# Reading a nanobody interface, one replacement at a time

On a loop of 2-phospho-L-lactate guanylyltransferase from Alienimonas, an aspartate offers its negative charge to both a lysine and an arginine of a modelled nanobody. The rest of the site combines a leucine-rich patch with other charged loop residues. Here we compare variants of that nanobody to see what chemistry suits this surface. All structures and outcomes are in silico predictions, not measurements.

Target sequence: MTNHDRAALVVFAKTPGRTPAKTRLAADVGTETAEAFYRASLAATAAVADAAAAHGLLDVIWAVAEPDAVDDPFWAGRRTVGQGTGGLGERLHTVYSSLIAERPAVLLIGCDSPHHTPERLLRPAAALLDDREPADFRLGRCTDGGYWLLGGRRPIPRSAFLSVSYSAAVTAVQTAAALAPLGGVAEEPVSFDVDAAADLRRLRAALKALTEPLTEQLELLASLPRGESRAAEAGR

Starting nanobody: EVQLVESGGGLVQAGESLRLSCAASGSLSSSYRAGWYRQPPGKQREGVAAILGANYTLYAESVKGRFAISKANAKNTVYLQMNSLRPEDTAVYYCKVRDTNNDYWGQGTQVTVSS

Residues are numbered sequentially along each chain, not by an antibody scheme. The aspartate is the target's Asp131, and its salt bridge partners are Lys96 and Arg98 in CDR3, the nanobody's third binding loop. CDR2 lays Leu52 and Tyr56 on the hydrophobic patch, while CDR1 reaches the target's Asp5 and Leu129. Each design makes one replacement in the incumbent, the best design so far.

## 1. Y59W

Replacing Tyr59 in CDR2 with tryptophan ranks worse than the starting design, which stays the incumbent. The tyrosine only grazes the target's Arg132, and the variant has no reliable modelled pose. The larger ring may be hard to accommodate, but so faint a contact explains little.

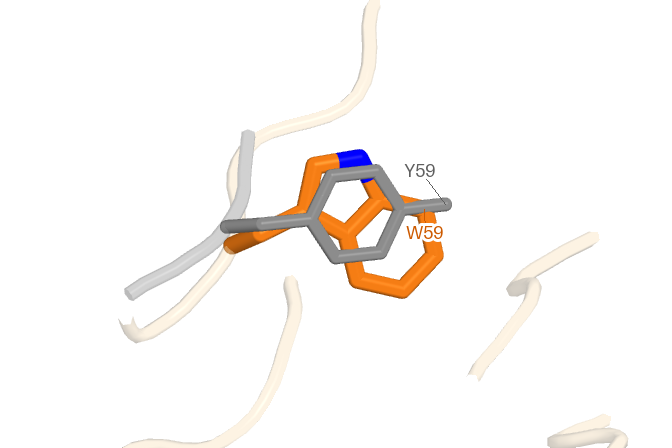
Y59W, with the old side chain in gray and the new one in orange; target residues, blue in these close-ups, are too distant to be drawn here. Only one of the repeated predictions is pictured each time, with dashes for its possible hydrogen bonds; only those that persist from model to model count as bonds in the text.

## 2. S31Y

Tyrosine in place of Ser31 in CDR1 is disfavored by the calculation. The serine hydrogen bonds to the target's Asp5, whereas the tyrosine variant cannot be placed with confidence. Both side chains carry a hydroxyl, but tyrosine holds it much farther from the backbone, probably too far to keep that bond.

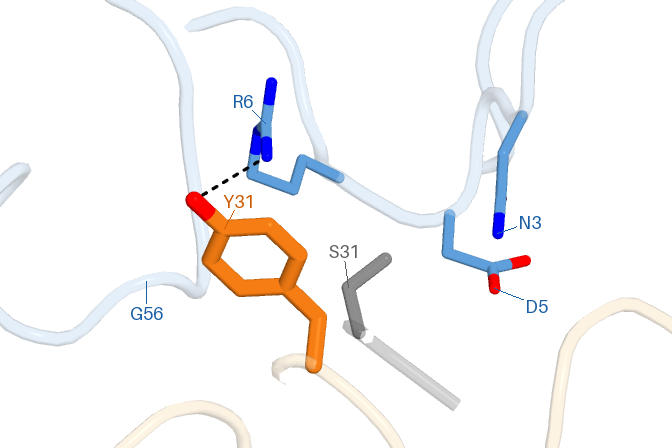
S31Y beside the target's Asn3, Asp5, Arg6 and Gly56.

## 3. N101R

Changing Asn101 in CDR3 to arginine is predicted to be harmless, but no real help. The asparagine has no consistent partner. Arginine hydrogen bonds to the backbone of the target's Glu102 and Arg103 and rests against Arg103. The cost of immobilizing a long side chain near another positive charge may cancel these gains. The incumbent keeps Asn101.

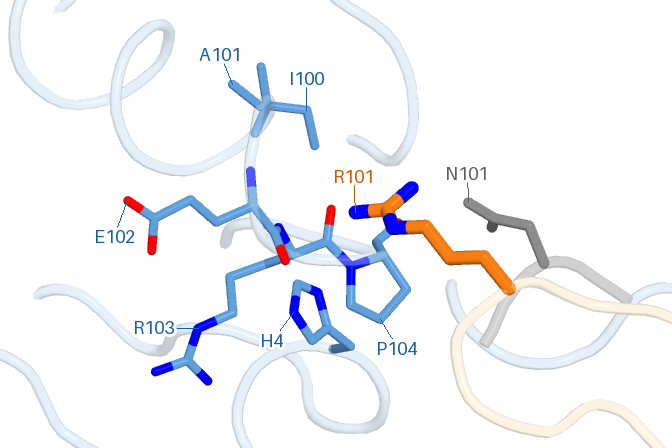
N101R with the target's His4 and the stretch from Ile100 to Pro104.

## 4. L52I

Swapping Leu52 in CDR2 for isoleucine ranks far worse. Leucine nestles against the target's Leu57 and Ala126, and with its isomer no dependable pose emerges. The two are equal in size and similarly greasy, so shape is the likely cause: isoleucine branches closer to the backbone and may not fit the same space.

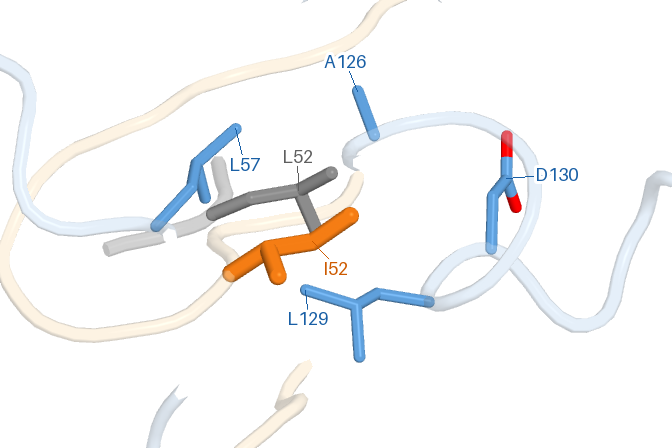
L52I among the target's Leu57, Ala126, Leu129 and Asp130.

## 5. L52F

Phenylalanine at the same binder position is predicted to impair binding, though less severely than isoleucine. Leucine's packing against the target's Leu57 and Ala126 again gives way to an uncertain pose. Together, these designs suggest that hydrophobicity alone is not enough here, and Leu52 stays.

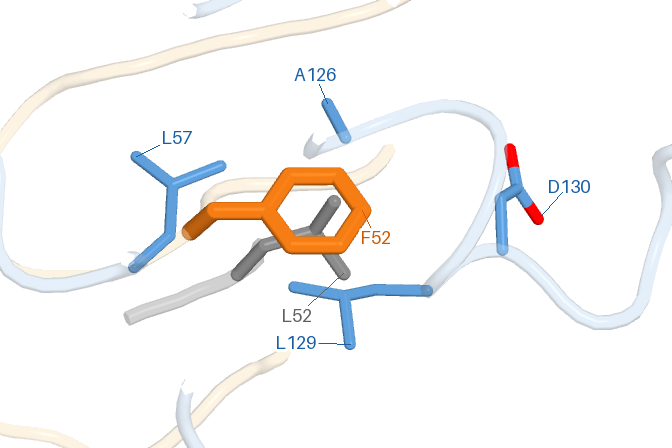
L52F with the target's Leu57, Ala126, Leu129 and Asp130.

## 6. Y56I

Isoleucine in place of Tyr56 in CDR2 is strongly disfavored. The tyrosine lies across the target's Leu57, Leu122 and Ala126 and hydrogen bonds to Glu119. The variant's contacts cannot be read reliably, but a shorter side chain presumably covers less of the patch, and it has no hydroxyl to offer.

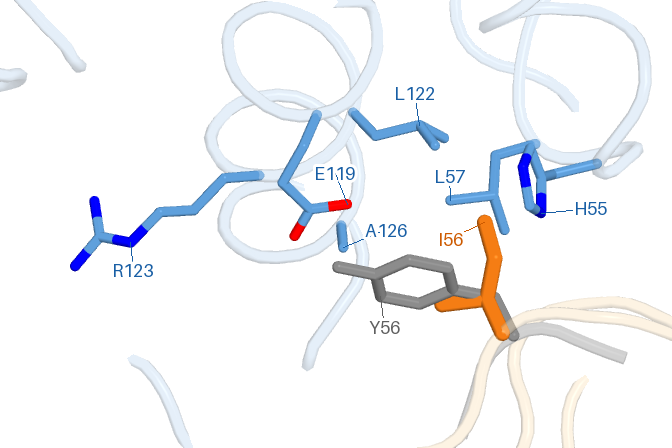
Y56I laid onto the earlier design's pose, near the target's His55, Leu57, Glu119, Leu122, Arg123 and Ala126.

## 7. T100R

With arginine replacing Thr100 in CDR3, the design ranks about the same, and the incumbent stands. Both residues hydrogen bond to the target's Asp5 through their backbone. The added positive charge finds no salt bridge, which may be why it makes so little difference.

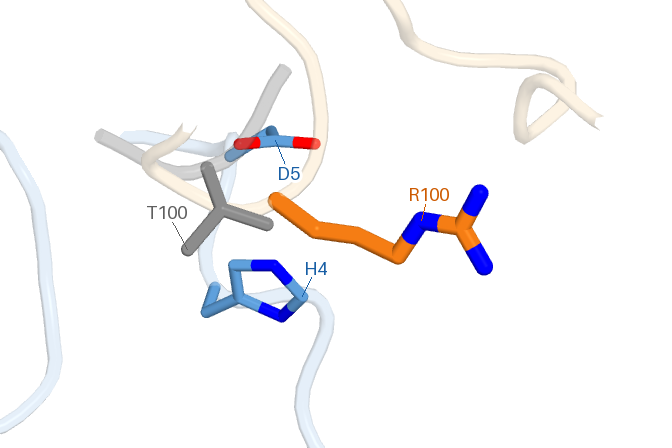
T100R next to the target's His4 and Asp5.

## 8. N55Y

Exchanging Asn55 in CDR2 for tyrosine is predicted to be harmful. The asparagine merely brushes the target's His55, and the variant's placement is uncertain. There is little contact to lose, so the cause is unclear, though an aromatic ring could disturb the shape of the binder's loop.

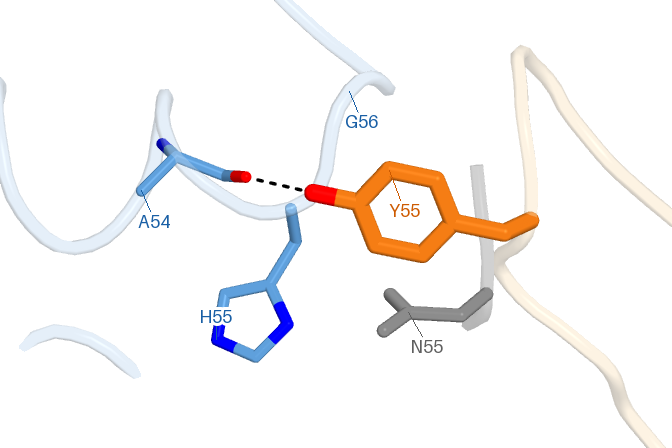
N55Y alongside the target's Ala54, His55 and Gly56.

## 9. G53Y

Putting tyrosine in place of Gly53 in CDR2 ranks far worse. Glycine sits just within reach of the target's His55, Gly56 and Leu57, while the variant settles into no convincing pose. A bulky ring probably crowds this target loop and may displace the binder's neighboring Leu52. The starting design is still the incumbent.

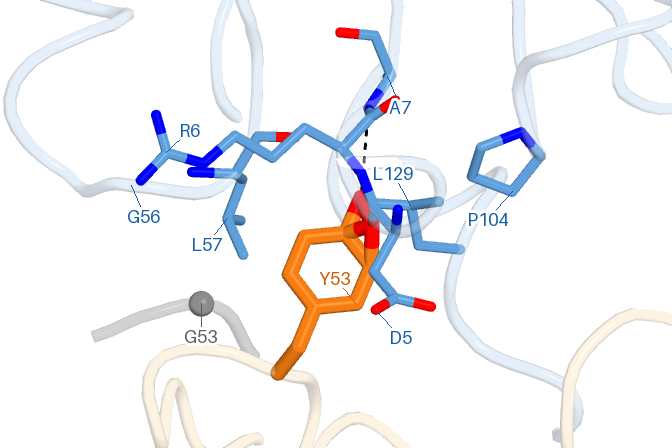
G53Y with target residues including Asp5, Gly56, Leu57, Pro104 and Leu129.

## 10. T100G

Reducing Thr100 in CDR3 to glycine ranks better, and this design becomes the incumbent. The backbone hydrogen bond to the target's Asp5 persists. Elsewhere, the binder's Leu52 gains packing against the target's Leu129, while Tyr56 loses its hydrogen bond to the target's Glu119.

Threonine, arginine and glycine all make the same backbone contact, so glycine's advantage may be flexibility that lets the nanobody settle differently. The result also suggests that Tyr56 matters more for its ring than for that hydrogen bond.

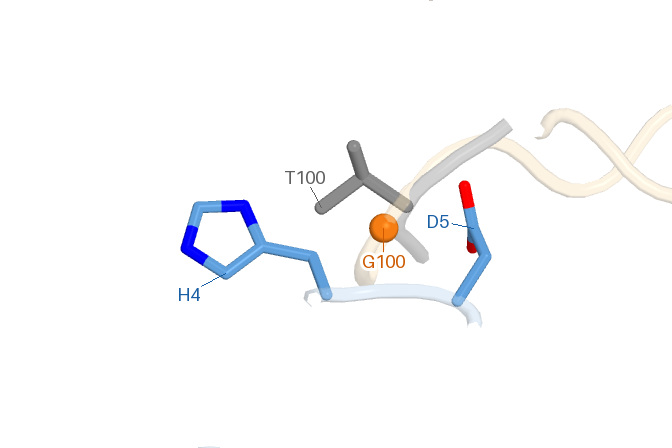
T100G beside the target's His4 and Asp5.

## 11. D99K

With Gly100 carried forward, lysine in place of Asp99 in CDR3 is disfavored by the calculation. The aspartate sits near the target's like-charged Asp5, so reversal looks attractive on paper, yet lysine makes only glancing contact there.

Other contacts shift too. The binder's Ser31 trades its hydrogen bond to Asp5 for packing against Arg6, and its Tyr37 trades packing against Arg132 for a hydrogen bond to Asp131. Its Ala54 gains a backbone hydrogen bond with the target's His55, but Leu52 loses touch with the target's Leu129. The losses apparently outweigh the gains, and Asp99 stays.

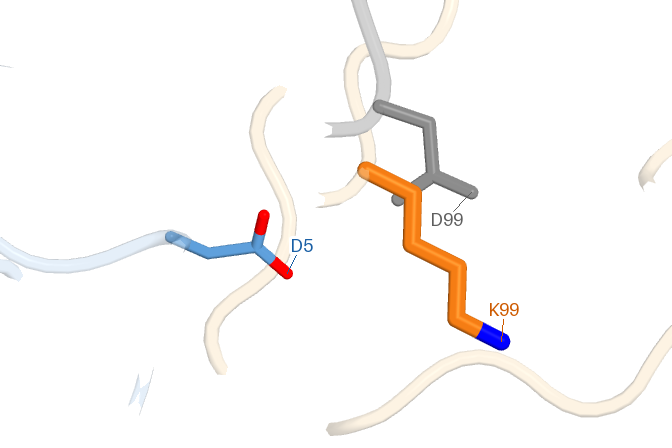
D99K and the target's Asp5.

## 12. R33M

Replacing Arg33 in CDR1 with methionine is predicted to impair binding severely. Arginine both leans on the target's Leu129 and hydrogen bonds to its backbone, and without it the pose is unresolved. Methionine can mimic arginine's greasy stem but not its hydrogen-bonding tip, which points to the tip as an important anchor.

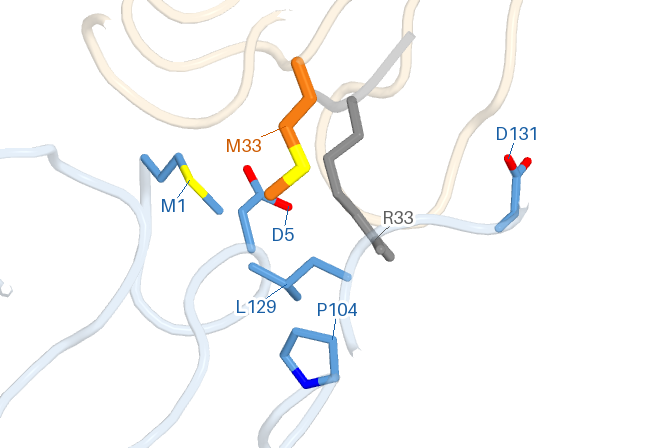
R33M amid the target's Met1, Asp5, Pro104, Leu129 and Asp131.

## 13. D103K

Turning Asp103 in CDR3 into lysine is predicted to improve binding. The aspartate lies close to the target's negative Asp131, whereas the lysine makes no lasting target contact. The likely benefit is relief of repulsion beside the salt bridges made by the binder's Lys96 and Arg98. Unlike the reversal at position 99, this one leaves the other contacts intact. Lys103 joins Gly100 in the incumbent.

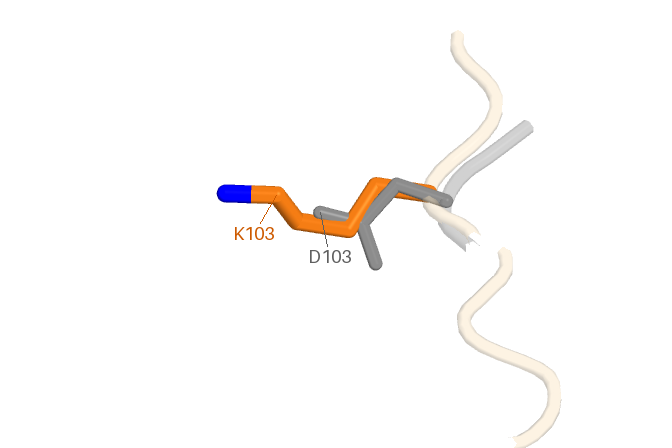
D103K, with no target residue near enough to be drawn.

## 14. G53N

Asparagine in place of Gly53 in CDR2 is favored by the calculation and enters the incumbent. Where glycine only skims the target's Leu57, asparagine hydrogen bonds to the backbone of the target's His55. The binder's Leu52 also gains packing against Asp130, and its Asp99 no longer sits close to Asp5. Given tyrosine's poor showing here, albeit in an earlier background, the space seems to suit a compact polar group better than a large ring.

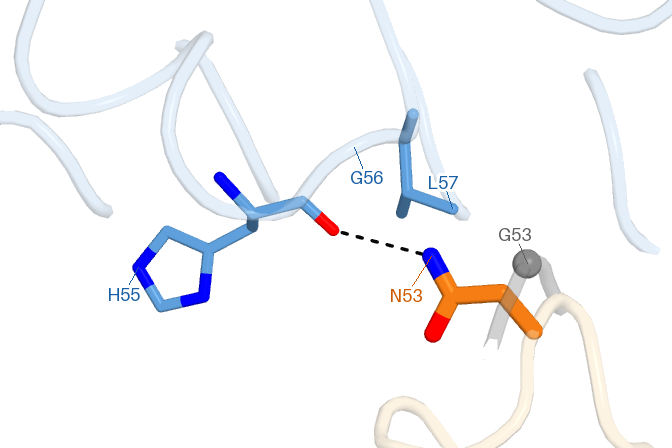
G53N with the target's His55, Gly56 and Leu57.

## What this target wants from a binder

The best design overall is design 14, which carries G53N, T100G and D103K. It ranks far better than the start, and its interface is predicted with confidence.

Final nanobody: EVQLVESGGGLVQAGESLRLSCAASGSLSSSYRAGWYRQPPGKQREGVAAILNANYTLYAESVKGRFAISKANAKNTVYLQMNSLRPEDTAVYYCKVRDGNNKYWGQGTQVTVSS

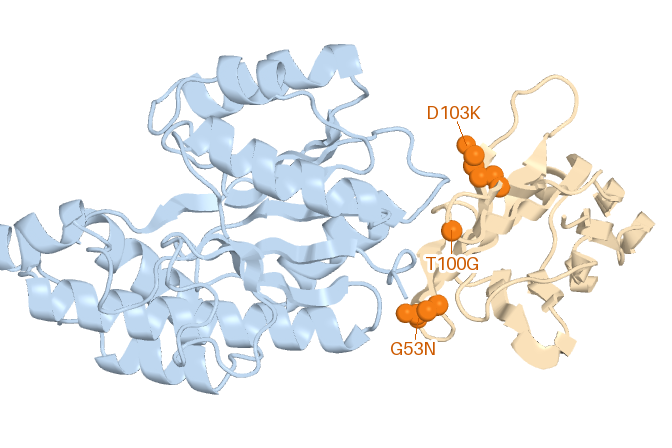
The final complex, with the target in pale blue, the binder in pale orange and the replacements G53N, T100G and D103K as orange spheres.

The predictions favor a closely fitted hydrophobic center, with the binder's Leu52 and aromatic Tyr56 covering the target's Leu57, Leu122, Ala126 and Leu129. Around it they favor hydrogen-bonding side chains of suitable length: Arg33 for the backbone of the target's Leu129, Ser31 for its Asp5, and Asn53 for the backbone of its His55.

In CDR3, the calculation prefers glycine at 100 and lysine over aspartate at 103, near the target's Asp131. The binder's Lys96 and Arg98 pair with that aspartate, while its Tyr37, Val48 and Ala50 meet the target's Arg132 and its Leu58 meets Asp130. None of these supporting residues is varied here, so their importance rests on the modelled contacts alone.

The predictions argue against large aromatic replacements at binder positions 31, 53, 55 and 59, and against reshaping Leu52 or giving up the ring of Tyr56 or the polar tip of Arg33. They also favor judging each charge in its setting, since the same aspartate-to-lysine replacement is predicted to be helpful at 103 and harmful at 99.